Substitutions in a minibinder against 7,8-dihydroneopterin aldolase

The target was 7,8-dihydroneopterin aldolase from Alphaproteobacteria.

Target sequence: MKTEIIIRNLRIHGYHGLKEAEKALGQIFEVDITCDMHTDVPPRDVMEDTVCYGEICDLVVSVSENEVFNLIETLAERIASAIFASFPPIQKVRVEIRKPRAPIRHIVNHVGIAIERDRHG

Starting binder sequence: NKELEKQVEELLKQVEELEKRQKELMKKGGSETVTELVKYFKSNVKKLREEVAVMDESSAKFYKSVIKKLKKKIKKLRALQ

All structures and binding outcomes were computed, and none was checked by experiment.

1. According to the prediction, V66A made the binder worse at holding the target than the starting design, which served as the baseline. Val66, on binder helix 3, had packed against target His13 and Ile28. Alanine was probably too short to fill that space, although the mutant could not be placed reliably on the target. Valine was retained.

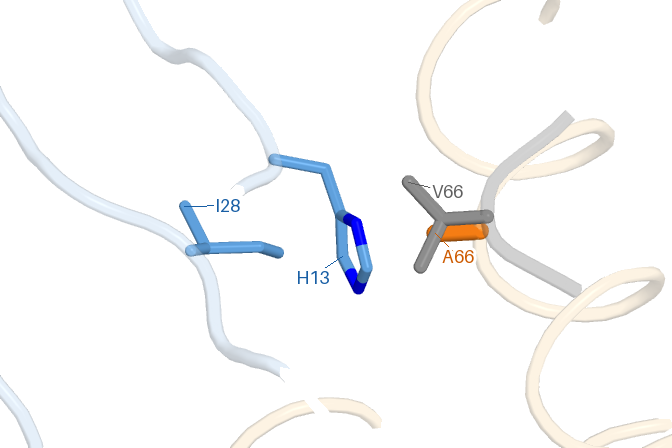
V66A beside target His13 and Ile28, with the old side chain gray, the new one orange and target residues blue. The close-ups each come from a single predicted structure, whose polar contacts are dashed; the description keeps to bonds found in a majority of the models.

2. Y40F, compared with the baseline, was predicted to enhance affinity greatly. Tyr40, on binder helix 2, had rested on target Ala21, Glu22, Leu25 and Pro103 and hydrogen-bonded to Gln27. Phenylalanine kept that packing and lay against Gln27 as well. Elsewhere, binder Glu51 gained a salt bridge to target Arg11, while binder Tyr63 lost its hydrogen bond to that arginine. The Tyr40 hydroxyl may have cost more to strip of water than its hydrogen bond repaid. This mutant became the baseline.

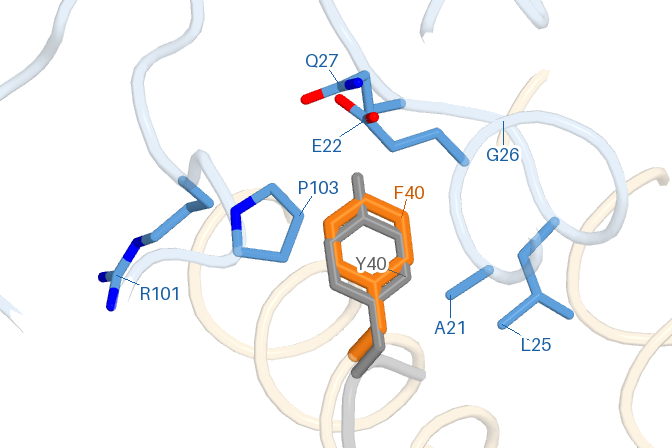
Y40F among target Ala21, Glu22, Leu25, Gln27 and Pro103.

3. The K73N change seemed to help predicted binding. Lys73, on binder helix 3, had packed against target Tyr15 and Leu25 and hydrogen-bonded to the Ala24 backbone. Asparagine still touched Leu25 and bonded to that residue's backbone instead. Binder Glu51 also gained packing against target Arg11, while binder Phe41 largely lost contact with target Leu25. A short, neutral amide may have suited this backbone better than a flexible, charged chain. K73N was carried forward.

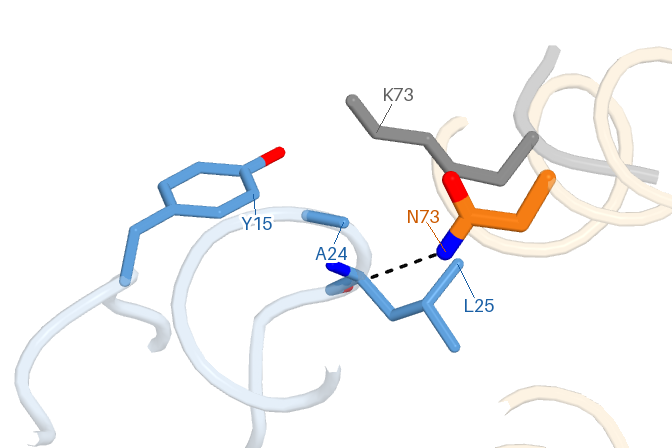
K73N with target Tyr15, Ala24 and Leu25.

4. E51Y gave a far worse binder in the prediction. Glu51, on binder helix 2, had packed against target Arg11 and formed a salt bridge with it, despite the like charge of target Glu30 nearby. Tyrosine removed the charge and added bulk, either of which could have been responsible, but no dependable bound structure was obtained. Glutamate stayed.

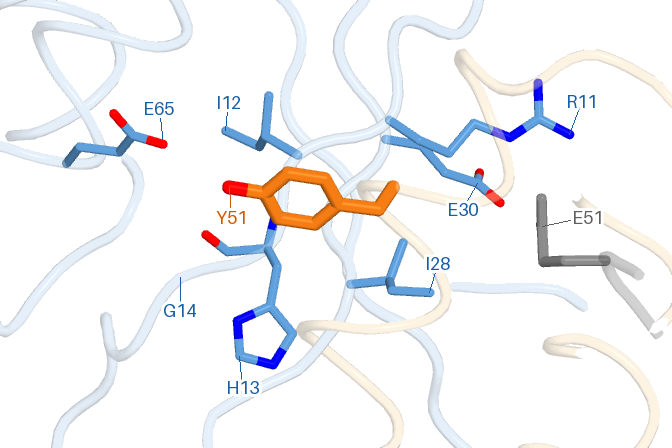
E51Y laid onto the baseline pose, near target Arg11, His13, Ile28 and Glu30.

5. Following L37M, the binder was expected to bind about as tightly as the baseline. Leu37, on binder helix 2, had covered target Ala21 and Leu25, and methionine reached Glu20 in addition. Packing was lost between binder Asn44 and target Gln27 and between binder Glu51 and target Arg11, perhaps offsetting the longer reach. Leucine was kept.

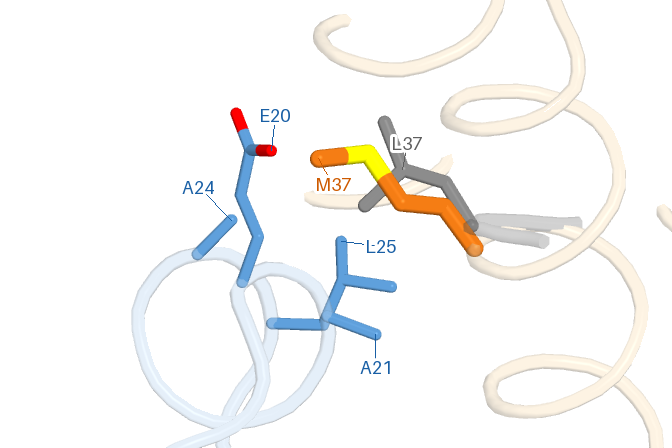
L37M with target Glu20, Ala21, Ala24 and Leu25.

6. With F40N, the binder's modelled hold on the target loosened sharply. Binder Phe40 had spanned target Ala21, Glu22, Leu25 and Gln27 in the baseline, whereas asparagine reached only Ala21. Together with the tyrosine comparison, this suggested that the site rewarded a broad, nonpolar ring more than hydrogen-bonding ability. Phenylalanine remained.

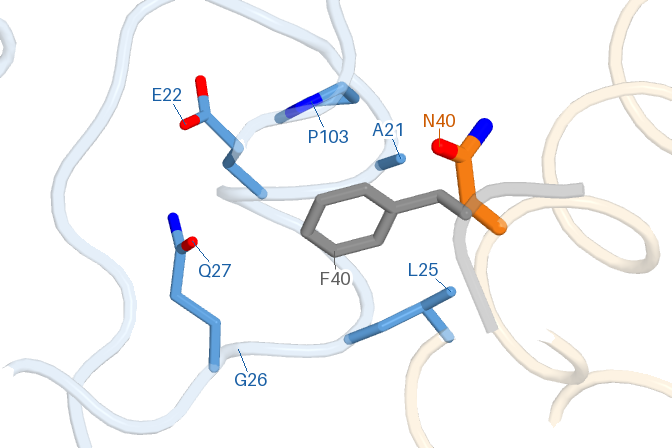
F40N among target Ala21, Glu22, Leu25 and Gln27.

7. According to the prediction, K47R left the binder about as good at holding the target. Lys47, on binder helix 2, had formed a salt bridge with target Glu30 and leaned on Pro100. Arginine kept both and added packing against target Arg101, but brought its positive charge near target Arg11. Binder Asn44 and Glu51 also lost packing against target Gln27 and Arg11, respectively. These effects may have cancelled, and the baseline stood.

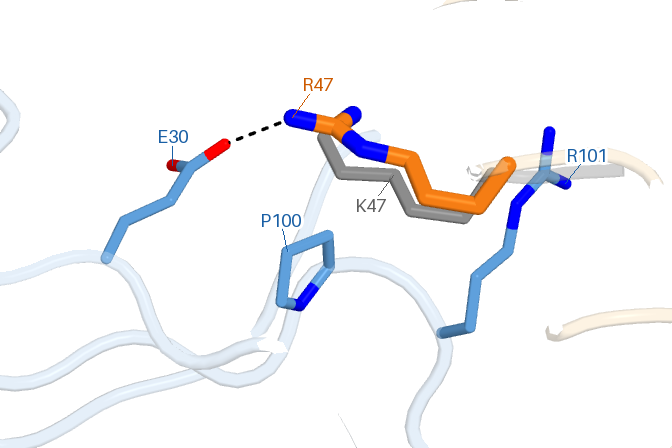
K47R with target Glu30, Pro100 and Arg101.

8. K47Y, compared with the baseline, was predicted to enhance affinity. Binder Tyr47 replaced the salt bridge to target Glu30 with a hydrogen bond and extended the packing from Pro100 to Ile28 and Arg101. Binder Asn44 lost its hydrogen bond to the target Gly26 backbone, and binder Glu51 its packing against target Arg11. Unlike lysine or arginine, tyrosine engaged Glu30 without adding positive charge near the target's arginines, which, with the broader packing, plausibly explained the gain. K47Y joined the baseline.

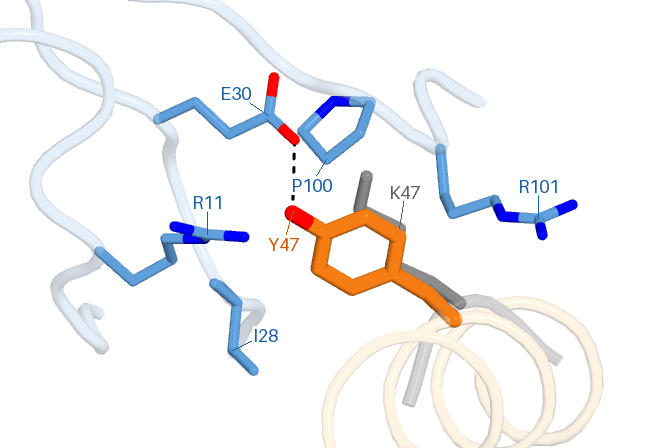
K47Y among target Arg11, Ile28, Glu30, Pro100 and Arg101.

9. The N73F change seemed to hurt predicted binding badly. Binder Asn73 had touched target Leu25 and hydrogen-bonded to its backbone. The mutant's placement was uncertain, but a phenyl ring could not have supplied the bond to the target backbone that both asparagine and lysine made, and it may have crowded the site. Asparagine was retained.

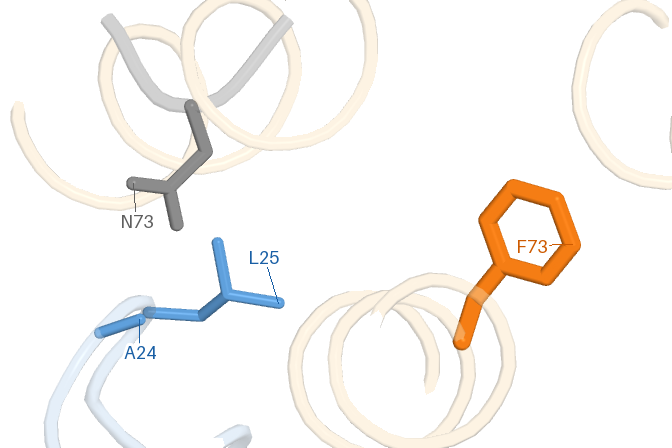
N73F laid onto the baseline pose, beside target Ala24 and Leu25.

10. F62M gave a much poorer binder in the calculation. Phe62, on binder helix 3, had lain across target strand residues Arg11, Ile12 and Ile28. Methionine made no consistent contact, and binder Lys76 lost a hydrogen bond to the target Ala24 backbone. The strand surface appeared to need a flat, rigid ring, for which a flexible hydrophobic chain was no replacement. The mutant was set aside.

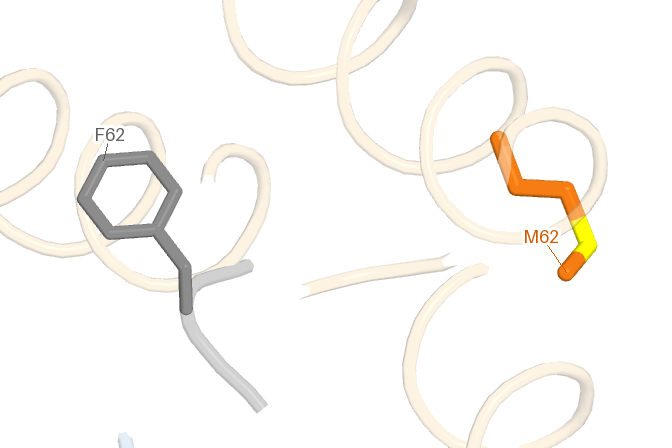
F62M with the baseline binder laid onto the mutant's pose and no target residue near enough to draw.

11. Following K46W, the binder was expected to bind about as tightly as the baseline. Lys46, on binder helix 2, had only grazed target Arg101, and tryptophan found no lasting contact. The large ring apparently had nothing to rest on at this peripheral position, and it was not adopted.

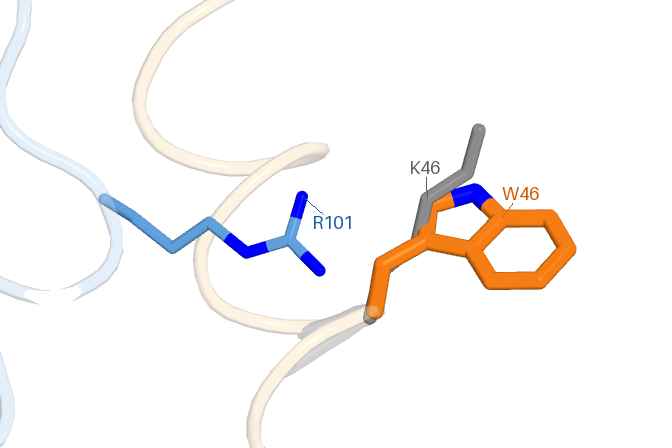
K46W with target Arg101.

12. With K69F, the binder's computed hold on the target loosened. On binder helix 3, both lysine and phenylalanine packed against target His13, and in the mutant binder Asn44 regained its hydrogen bond to the target Gly26 backbone. The contacts did not explain the decline. Lysine stayed.

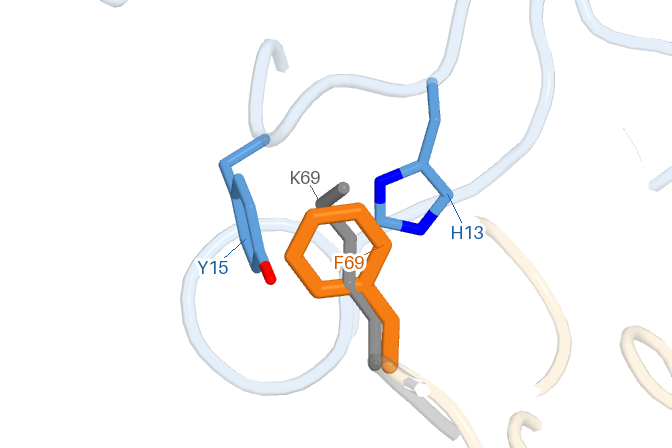
K69F beside target His13 and Tyr15.

13. According to the prediction, T33K made the binder no clearly better or worse at holding the target. Thr33, on binder helix 2, had brushed target Glu20. Lysine offered a complementary charge but formed no persistent contact, so being near an acidic residue did not suffice for a salt bridge. Threonine was kept.

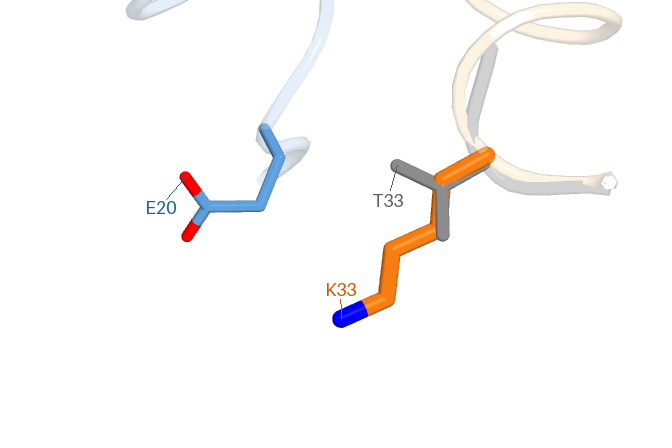
T33K with target Glu20.

14. S43E, compared with the baseline, was predicted to roughly preserve affinity. Ser43, on binder helix 2, had scarcely reached target Arg101, whereas glutamate packed against it and formed a salt bridge. The pair may have added little because water competes well for surface charges. Serine remained.

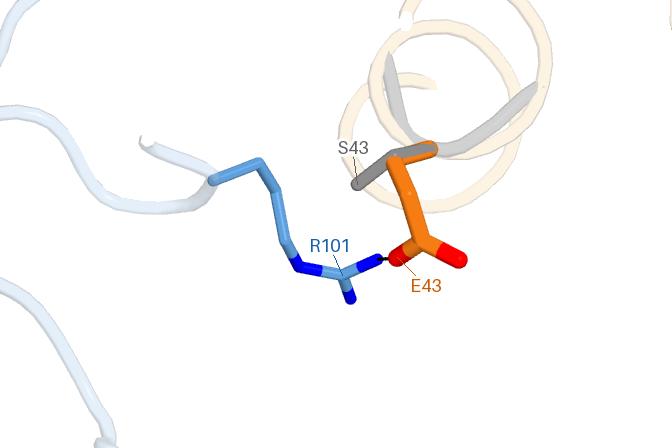
S43E with target Arg101.

15. The K46L change seemed to do little to predicted binding. Leucine at binder position 46 met target Arg101 as marginally as lysine had. As with tryptophan, added hydrophobicity found no real partner, and the baseline was unchanged.

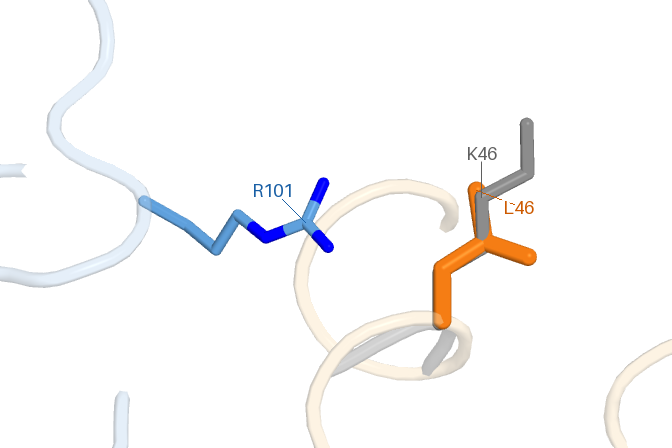
K46L with target Arg101.

16. F41L gave a far weaker binder in the prediction. Phe41, on binder helix 2, had made only glancing contact with target Leu25, and the mutant yielded no trustworthy bound arrangement. So slight a contact did not account for the loss; the ring may instead have braced the binder's own helices. Phenylalanine was retained.

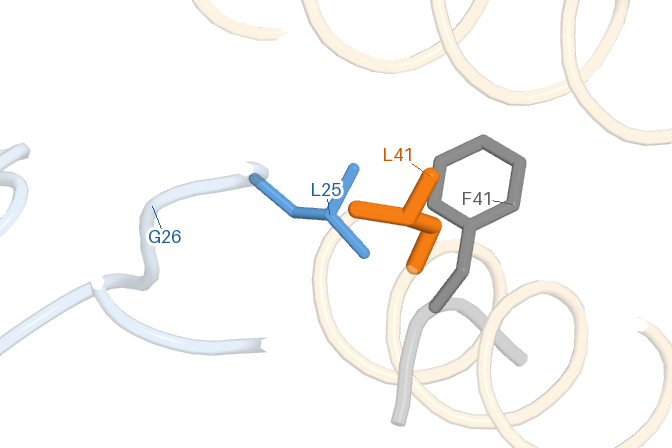
F41L near target Leu25 and Gly26.

17. Following S43D, the binder was expected to bind about as tightly as the baseline. Where binder Ser43 had skimmed target Arg101, aspartate packed against it and made a backbone hydrogen bond. As with glutamate, closer contact with this arginine seemed to be worth little, and serine was kept.

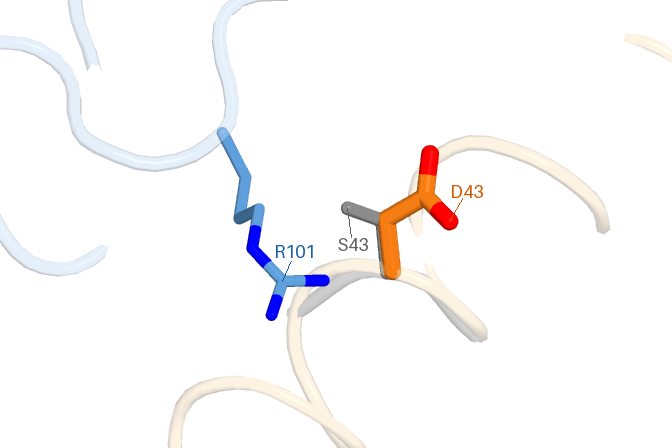
S43D with target Arg101.

The best design carried Y40F, K47Y and K73N. It was predicted to bind far better than the starting design, and its interface was modelled with confidence.

Final binder sequence: NKELEKQVEELLKQVEELEKRQKELMKKGGSETVTELVKFFKSNVKYLREEVAVMDESSAKFYKSVIKKLKKNIKKLRALQ

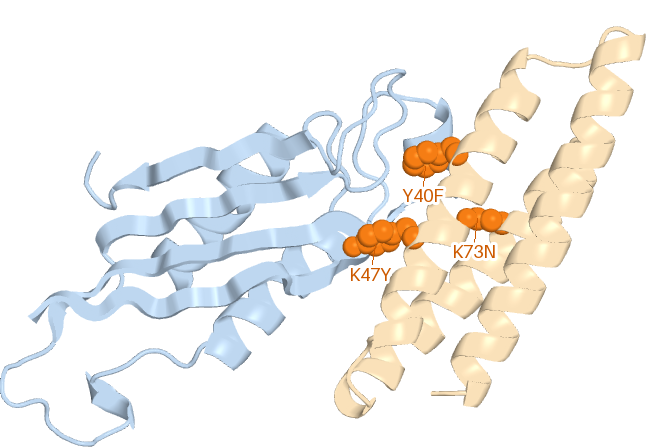
The final complex, with the target pale blue, the binder pale orange and side chains differing from the start as orange spheres.

Overall, the predictions favored aromatic and aliphatic packing from binder helices 2 and 3, supported by well-placed polar groups. On helix 2, they preferred Phe40 over tyrosine or asparagine for the target patch around Ala21 and Leu25, a neutral, hydrogen-bonding Tyr47 over basic residues beside target Glu30, and an acidic Glu51 opposite target Arg11. On helix 3, they favored the ring of Phe62 and the branched Val66 against the target strands, Lys69 at target His13, and a small polar Asn73 at the target Leu25 backbone. Binder Phe41 also mattered despite little direct contact.

The changes to avoid, by these predictions, were removing the rings at binder positions 40, 41 or 62, shrinking Val66, and introducing rings at 51, 69 or 73. The substitutions tried at binder positions 33, 37, 43 and 46 were tolerated but brought no predicted gain, even where they added contacts.